Q: What chemical problem does this site pose to a binder?

A: The target is D-aminoacyl-tRNA deacylase from Dikarya, an enzyme that removes D-amino acids wrongly attached to tRNA. The site combines an exposed strand, whose backbone needs hydrogen-bonding partners, with greasy and aromatic side chains and several lysines. A binder must therefore satisfy the backbone, cover the apolar surface and answer the positive charge all at once. Nobody has measured binding here: every structure and every effect below is the output of a prediction model.

Target sequence: MRAVIQKVKSASVTVEGKVVSQIGRGLVVLVGICNEDTFDDVDKLANTVLKLRLFESDDGSKMWQKSVTDLPKGQLLSVSQFTLYGNVKKGSKPDFHRAAKGHIALELYQQFLEKLKNGMKHVEEPENSVQDGVFGAMMDVALINDGPVTINYDTKNPKDRQIEDIQN

Starting binder, a minibinder of 76 residues: GDFTGYTYRAKRKGRVYSLVLEDEDGNTLSLEARKEKDGYTLISLYIELYDADFTVEYIQEMMETAMKAIEEKMNQ

Computed backbone of the complex, before any changes:
């Protein structure tokens, strides 16, 4: 399971010319789900998103003090992104054969969202604390980076992945 | 300081300091900061993680190690 985690001042998702989601201060999480993913991968990614201390102390004097769950009005915007499993190592044209499809990907993604919501249930506006786009839709993602701070995360060992690719 | 289990490279262009920290498994952290009169301004932080066995505490350690390393370079 792969993610791009970005610290933001604000972000929004637009689908077919309509804003469907909008957050203030928090994190944007682009999420890719692969064929080999399980609920263990969901747990790993959700735990990382919720616990990483990417925000400064209340007086701004110390960095890396607060997670998104420690912000009173902290928000998460999750966006499903199958292109995180793009493979271009053999050419210029991306190959997405490892991306999970259909109901399996949606089920894992919904579990991921539920874990984020549970981790954010104590913030001031919990019903707005975790927002998403439209799964599988073409989405315009707008954001204002805070930093930028960007974390690329893969729940799977790259060595195991390369061995599998060679054998298959 | 000395940073066991990591390799790192630092560069300077004027007041901008860049550092890349790498562990044995190829996990990397890239940091850029501008030296200010009374500290520094973080320009960017980029972290790439591949090992499924690491913890949130390990990621925090990488971030803190990189900050200490760049602060030492700024104070030379």
């Amino acid at each position: 399971m792969r993610a791009v985690i970005q610290k933001v001042k604000s972000a929004s998702v637009t689908v077919e010319g309509k804003v469907v989601s909008q957050i203030g201060r928090g994190l944007v999480v682009l999420v890719g789900i692969c064929n080999e993913d399980t609920f263990d991968d969901v747990d790993k990614l959700a735990n990382t998103v919720l616990k990483l201390r990417l925000f400064e102390s209340d007086d701004g004097s110390k960095m890396w003090q607060k997670s998104v769950t420690d912000l009173p009005k902290g928000q998460l915007l999750s966006v499903s992104q199958f292109t995180l499993y793009g493979n271009v190592k053999k050419g210029s044209k991306p190959d997405f054969h490892r991306a999970a499809k259909g109901h399996i990907a949606l089920e894992l993604y919904q579990q991921f969202l539920e874990k984020l919501k549970n981790g954010m249930k104590h913030v001031e506006e919990p019903e707005n604390s975790v927002q998403d786009g439209v799964f599988g839709a073409m989405m315009d993602v707008a954001l204002i980076n805070d930093g930028p701070v960007t974390i690329n995360y893969d729940t799977k060992n790259p060595k195991d992945r390369q061995i599998e690719d060679i054998q298959n | 300081g000395d940073f066991t289990g990591y390799t790192y490279r630092a560069k300077r262009k004027g007041r901008v300091y860049s550092l890349v920290l790498e562990d044995e498994d190829g996990n990397t952290l890239s940091l850029e900061a501008r030296k200010e009169k009374d500290g520094y301004t973080l320009i960017s932080l980029y972290i790439e993680l591949y090992d499924a066995d690491f913890t949130v505490e390990y990621i925090q350690e990488m971030m803190e190690t990189a900050m200490k390393a760049i602060e030492e370079k700024m104070n030379q």

Q: How does the starting design meet the site?

A: The binder's strand 4 runs beside target residues 148 to 154. L45, I47 and L49 make backbone-to-backbone hydrogen bonds there, while their side chains cover W64, V149, I151 and Y153. A loop follows, then helix 1, which lies over target residues K51 to L54 and W64. Each trial below is compared with the working design, the best so far, and its substitutions are carried forward only if the trial is computed to be favorable.

Q: Trial 1 makes E48F+L49H, two neighbors on strand 4. What happens?

A: The pair is computed to be unfavorable, so the working design stays as it is. In it, E48 only grazes the target's N152, but L49 lies against Y153 and shares backbone hydrogen bonds with N152 and D154. The model gives no dependable placement for the variant, so its new contacts cannot be read. A likely factor is that histidine is more polar than leucine and covers Y153 less well, though the trial does not separate the two substitutions.

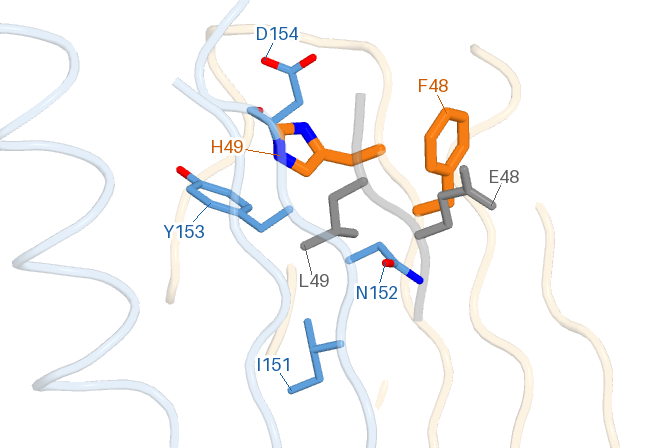
E48F and L49H near target residues I151, N152, Y153 and D154, with old side chains gray, new ones orange and the target blue. Dashes in these pictures mark polar contacts in a single prediction; a bond that most other predictions lack is treated as absent in the text.

Q: Trial 2 makes A52W+Q60Y, one in the loop after strand 4 and one on helix 1. Does the working design change?

A: It does not, because the pair is computed to be unfavorable. A52 is a small residue resting against the target's T155 and K156, and the side chain of Q60 hydrogen-bonds to the backbone of R53. The variant's pose is too uncertain to show what replaces these contacts. Both new side chains are much larger than the old ones, and crowding is a reasonable suspicion, no more.

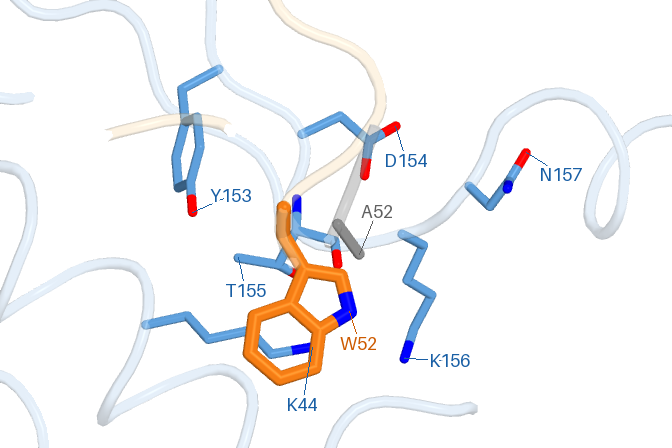
A52W laid onto the earlier design's pose, with target residues K44, Y153, D154, T155, K156 and N157.

Q: Trial 3 makes E48K+F54Y, on strand 4 and in the loop before helix 1. How does it fare?

A: It is computed to be neutral, and the working design is kept. K48 grazes N152 just as E48 does, so reversing the charge has little to act on. F54 touches the target's Y153, whereas Y54 keeps no lasting contact. Elsewhere A52 gains contact with K44 and L42 loses M63, a mixed exchange that fits a neutral result.

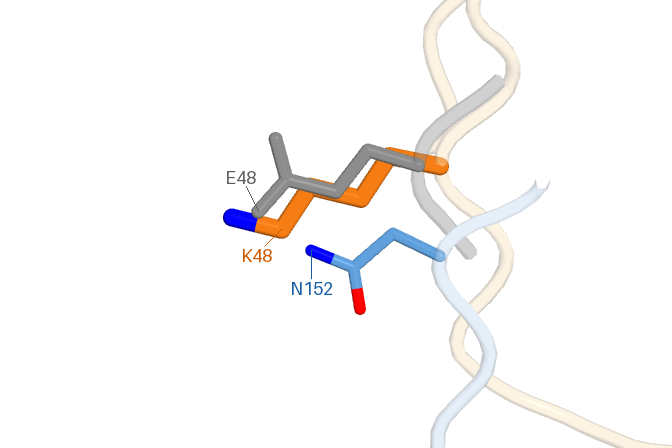
E48K beside target residue N152.

Q: Trial 4 makes Y50E+V56H, at the end of strand 4 and near the start of helix 1. What is the outcome?

A: The pair is computed to be unfavorable and is not adopted. In the working design, Y50 lies against the target's P158, and V56 covers K51 and L52. The variant has no reliable pose, so the loss cannot be traced to particular contacts. Both substitutions trade a side chain suited to apolar contact for a more polar one, which may be part of the reason.

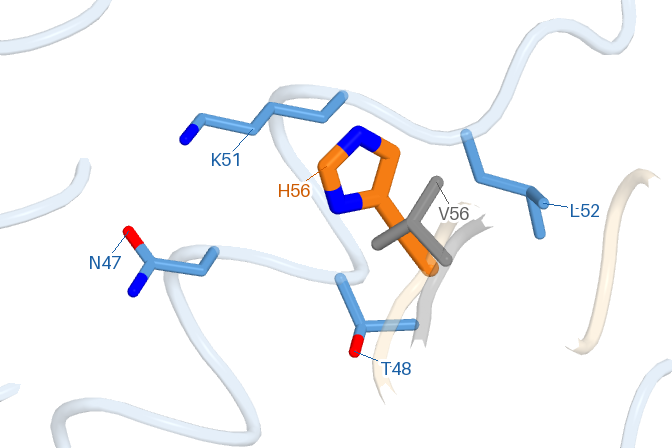
V56H near target residues N47, T48, K51 and L52.

Q: Trial 5 makes I47H+M63V, in the middle of strand 4 and on helix 1. Is it adopted?

A: No, it is computed to be strongly unfavorable. I47 sits against the target's I151 and shares backbone hydrogen bonds with T150 and N152, while M63 covers L54 and W64. Where the new side chains would go is unclear from the prediction. Polar histidine is a poor match for I151, which probably contributes, but M63V changes at the same time.

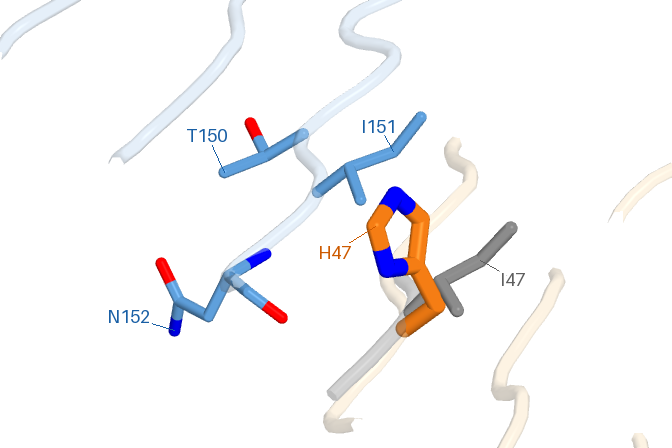
I47H laid onto the earlier design's pose, with target residues T150, I151 and N152.

Q: Trial 6 makes L45I+Y46T+I47Q+M63I, three on strand 4 and one on helix 1. What does the combination do?

A: It is computed to be unfavorable, leaving the working design untouched. L45 covers W64 and V149, Y46 lies against T150 and N152 and hydrogen-bonds to N152, I47 covers I151, and M63 reaches L54 and W64. With four substitutions and no trustworthy pose, blame cannot be assigned. The plainest mismatch is I47Q, which sets a polar side chain where I151 offers only apolar surface.

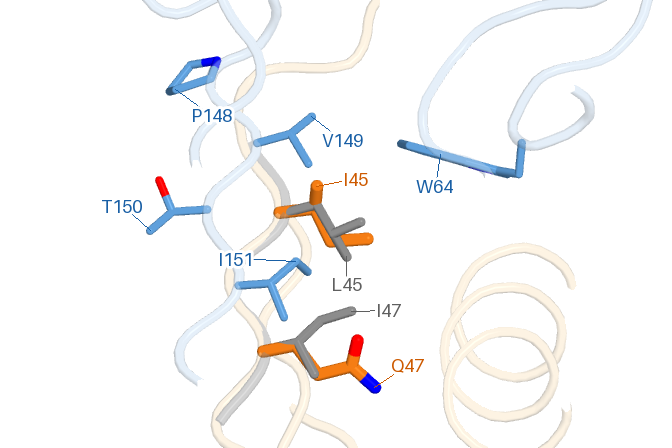
L45I and I47Q near target residues W64, P148, V149, T150 and I151.

Q: Trial 7 makes E48D+L49I+F54D+Q60N, two on strand 4, one in the loop and one on helix 1. What changes?

A: The set is computed to be strongly favorable and becomes the new working design. I49 keeps everything L49 had: contact with Y153 and backbone hydrogen bonds with N152 and D154. D48 now rests against N152. Some contacts weaken, since D54 has no lasting one and N60 only grazes R53. Elsewhere, Y50 gains D154 and N157, and D25 reaches K159, where opposite charges plausibly help. No single substitution can claim the gain.

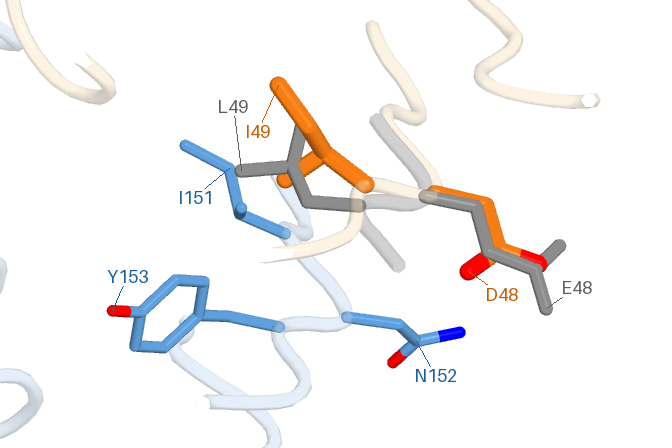
E48D and L49I near target residues I151, N152 and Y153.

Q: Trial 8 makes L45F+D48E, both on strand 4. Does the new working design accept them?

A: They are computed to be strongly unfavorable, so L45 and D48 remain. F45 still covers W64 and V149 and keeps its backbone hydrogen bonds with P148 and T150, and E48 still touches N152. The losses are at neighboring positions: L42 leaves M63, S44 leaves P148 and Y50 leaves N157. The bulkier ring at 45 may disturb its surroundings, though the pairing leaves this unproven.

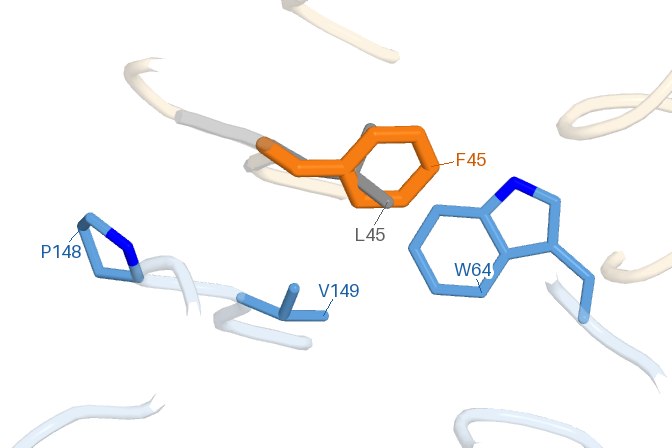
L45F near target residues W64, P148 and V149.

Q: Trial 9 makes S44E+I49A, again on strand 4. How does it compare?

A: It is computed to be strongly unfavorable and goes no further. A49 keeps the backbone hydrogen bonds with N152 and D154 but loses the side-chain contact with Y153, as expected when a methyl group replaces a larger apolar side chain. E44 only grazes P148, which S44 touches more fully. D25 also loses its salt bridge with K159. N60 regains its hydrogen bond to the backbone of R53 and M67 reaches W64, yet the overall result is still poor.

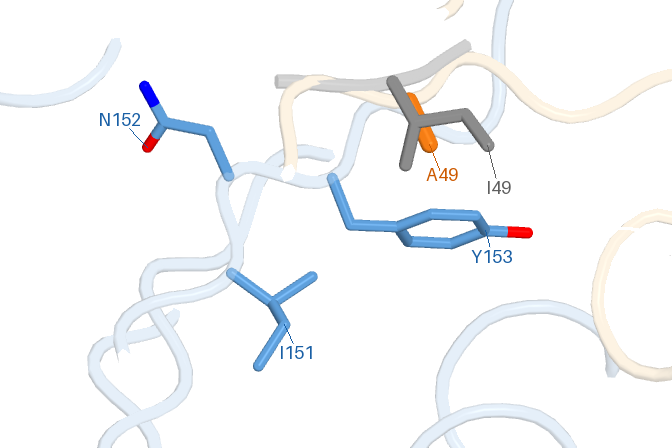
I49A near target residues I151, N152 and Y153.

Q: Trial 10 makes I43L+Y46S, two more positions on strand 4. What is the verdict?

A: The pair is computed to be favorable, and both substitutions enter the working design. The contacts do not explain why. L43 grazes G147 and P148 much as I43 does, while S46 gives up most of the contact Y46 has with T150 and N152, including a hydrogen bond to N152. L42 also loses M63. The gain must come from something these contacts do not show.

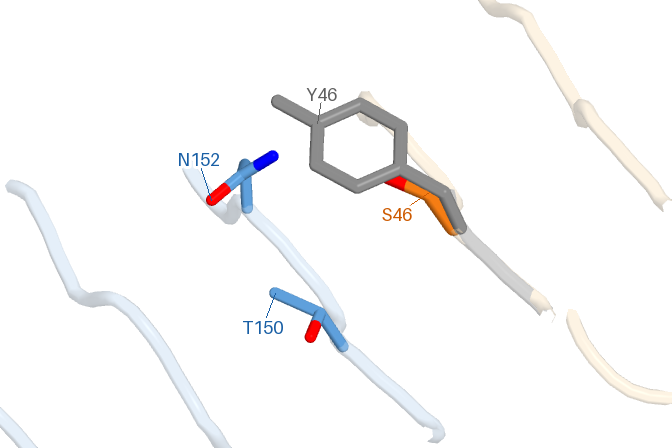
Y46S near target residues T150 and N152.

Q: Trial 11 makes L43I+I49L, restoring the starting residues at two strand 4 positions. What follows?

A: This is computed to be strongly unfavorable, so L43 and I49 stay. L49 keeps the contact with Y153 and the backbone hydrogen bonds, and I43 still grazes P148. The notable loss is the salt bridge between D25 and the target's K159. That removes a favorable charge pairing, but it seems a thin explanation for so large an effect.

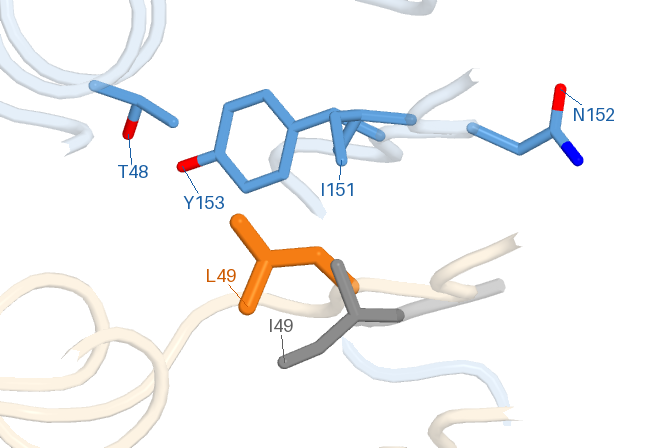
I49L near target residues T48, I151, N152 and Y153.

Q: Trial 12 makes L43T+I49F+D51V+I59F, two on strand 4, one in the loop and one on helix 1. What is the effect?

A: The set is computed to be strongly unfavorable and is dropped. F49 adds I151 to its contact with Y153, and F59 reaches L54 and I151 as well as L52, so apolar contact grows. D51, however, holds a salt bridge with K44, a hydrogen bond to Y153 and a backbone hydrogen bond with D154, and V51 has none of them. Uncharged valine cannot pair with a lysine, which likely matters, although four changes are tangled together.

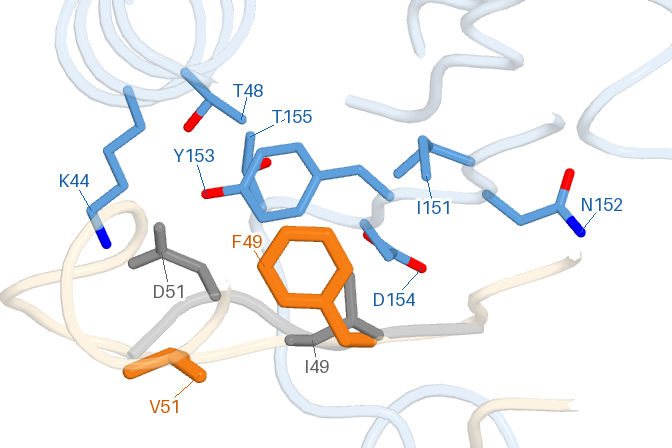
I49F and D51V near target residues K44, T48, I151, N152, Y153, D154 and T155.

Q: Trial 13 makes V56A+M63I, both on helix 1. Are they carried forward?

A: Yes, the pair is computed to be favorable and defines a new working design. A56 touches T48, K51 and L52, where V56 touches only K51. I63 keeps W64 but gives up L54. Nearby, D54 forms a salt bridge with K51, T55 meets T48 and I59 meets I151. Perhaps the smaller alanine leaves room for its neighbors to engage, but M63I arrives with it and the credit stays shared.

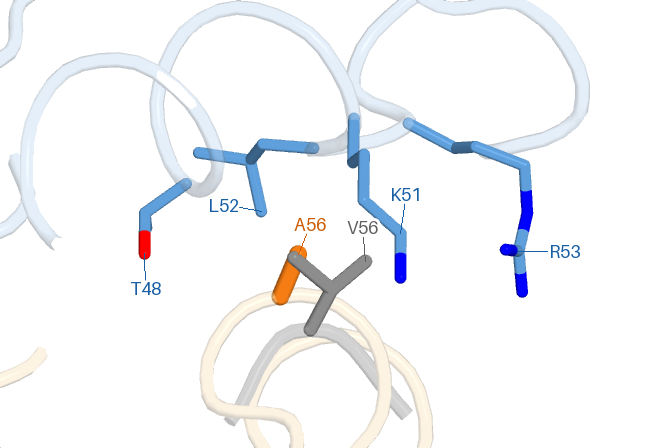
V56A near target residues T48, K51, L52 and R53.

Q: Trial 14 makes T4N+M67E, in a loop and farther along helix 1. What does it achieve?

A: It is computed to be neutral, so nothing is carried forward. Position 4 has no lasting contact with the target before or after. M67 grazes W64, and E67 hydrogen-bonds to it instead. One polar contact replacing a weak apolar one appears to make little overall difference.

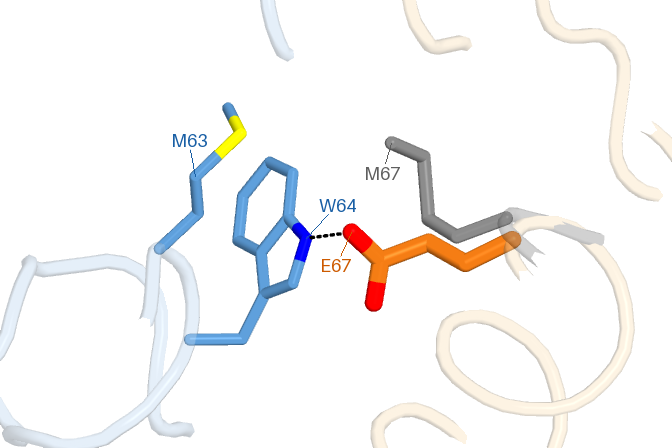
M67E near target residues M63 and W64.

Q: Trial 15 makes I49N+Y50K+T55Y+I63W, two on strand 4 and two on helix 1. How does the working design respond?

A: Badly: the set is computed to be strongly unfavorable. I49 covers Y153, Y50 touches D154, N157 and P158, T55 meets T48 and Y153, and I63 covers W64. All four positions are in use, and the model cannot place the variant with confidence. Polar asparagine in place of isoleucine against Y153 is one probable weakness among several possible ones.

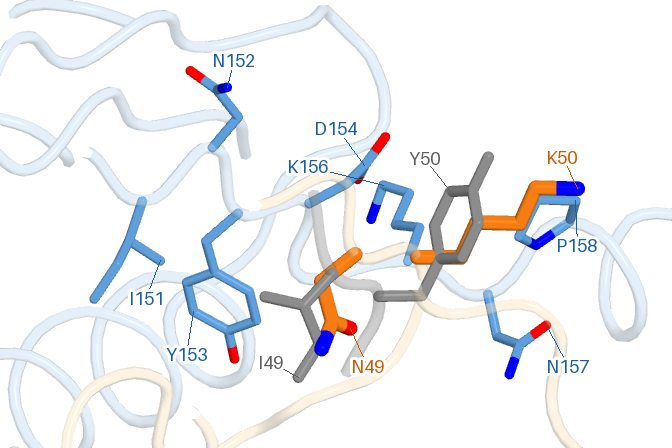
I49N and Y50K laid onto the earlier design's pose, with target residues I151, N152, Y153, D154, K156, N157 and P158.

Q: Trial 16 makes A56Y+N60E, both on helix 1. Is anything gained?

A: Not overall, as the pair is computed to be unfavorable. Locally it looks attractive: Y56 still touches T48, K51 and L52, and E60 keeps the hydrogen bond to the backbone of R53 while adding a salt bridge with that residue. But D54 loses its salt bridge with K51, E57 loses its own with R53, and T55 leaves T48. The bulk of tyrosine may be what upsets these neighbors, though N60E could share the blame.

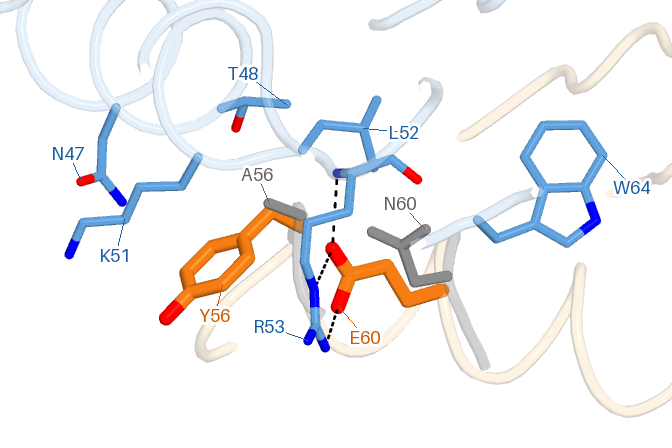
A56Y and N60E near target residues N47, T48, K51, L52, R53 and W64.

Q: Trial 17 makes M67E+N75A, on helix 1 and near its far end. What is the result?

A: The pair is computed to be neutral and the working design holds. E67 again exchanges a glancing contact with W64 for a hydrogen bond, while position 75 has no lasting contact with either residue. With so little of the interface altered, a flat result is unsurprising.

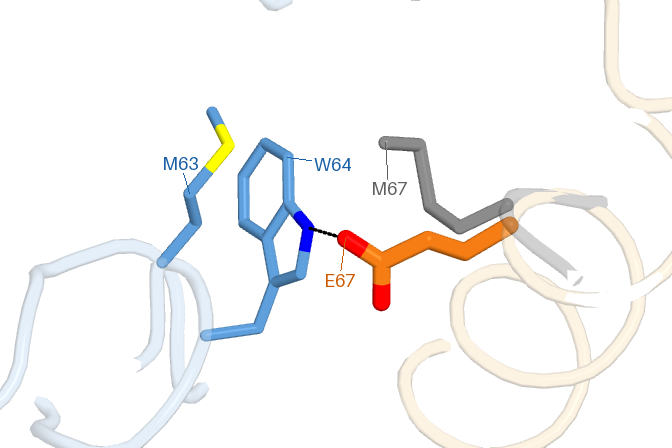
M67E near target residues M63 and W64.

Q: Trial 18 makes D2E+D48E, near the start of the chain and on strand 4. Does the extra length matter?

A: Apparently not, since the pair is computed to be neutral. D48 hydrogen-bonds to N152, and E48 rests against the same residue without that bond. Position 2 makes no lasting contact in either form. Both substitutions keep the negative charge, which fits the small effect.

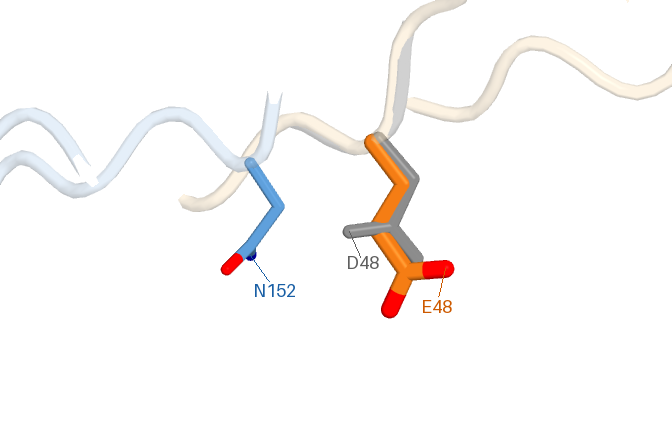
D48E beside target residue N152.

Q: Which design is best overall?

A: It is the working design set in trial 13, computed to be strongly favorable relative to the start. It carries I43L+Y46S+E48D+L49I+F54D+V56A+Q60N+M63I.

Final binder: GDFTGYTYRAKRKGRVYSLVLEDEDGNTLSLEARKEKDGYTLLSLSIDIYDADDTAEYINEMIETAMKAIEEKMNQ

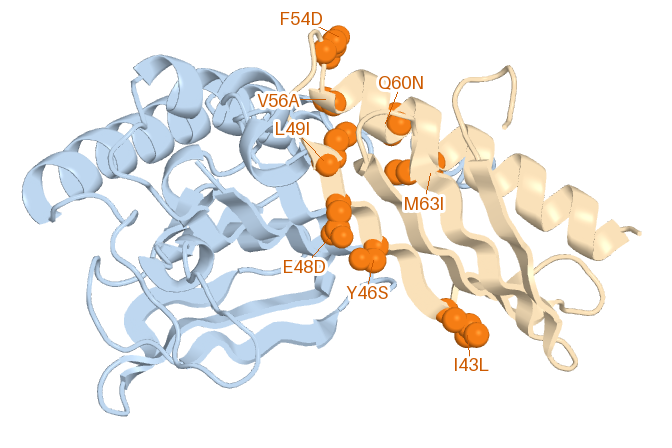
The whole final complex, with the target pale blue, the binder pale orange and the side chains that differ from the start shown as orange spheres.

Q: What does this target want from a binder?

A: The predictions favor a strand that pairs with the target's exposed strand and presents apolar side chains at 45, 47 and 49. Leucine at 45 covers W64 and V149, and isoleucine at 47 covers I151. Isoleucine is the best supported choice at 49, against Y153: histidine, alanine, leucine, phenylalanine and asparagine all appear there in unfavorable trials, though always with other substitutions. Tyrosine suits 50, where it meets D154, N157 and P158; glutamate and lysine each appear there in unfavorable combinations.

Acids suit the basic rim. D51 pairs with K44, D54 with K51, E57 with R53 and D25 with K159. Only the first of these is itself replaced after forming, in an unfavorable set of four.

On helix 1, the predictions favor a small residue at 56, since histidine and tyrosine there both accompany unfavorable results. Asparagine at 60 hydrogen-bonds to the backbone of R53, and I59 and I63 cover L52, I151 and W64. Isoleucine at 63 is less certain, because it also appears in an unfavorable set. The benefit of L43 and S46 remains unexplained by contacts.

Positions 48 and 67 look more forgiving: aspartate, glutamate and lysine at 48, and glutamate at 67, all appear in neutral trials. What the predictions advise against is polar side chains facing I151 or Y153, extra bulk at 56, and the loss of the acid at 51. An added contact is not enough by itself, since several unfavorable trials gain one while their neighbors lose others.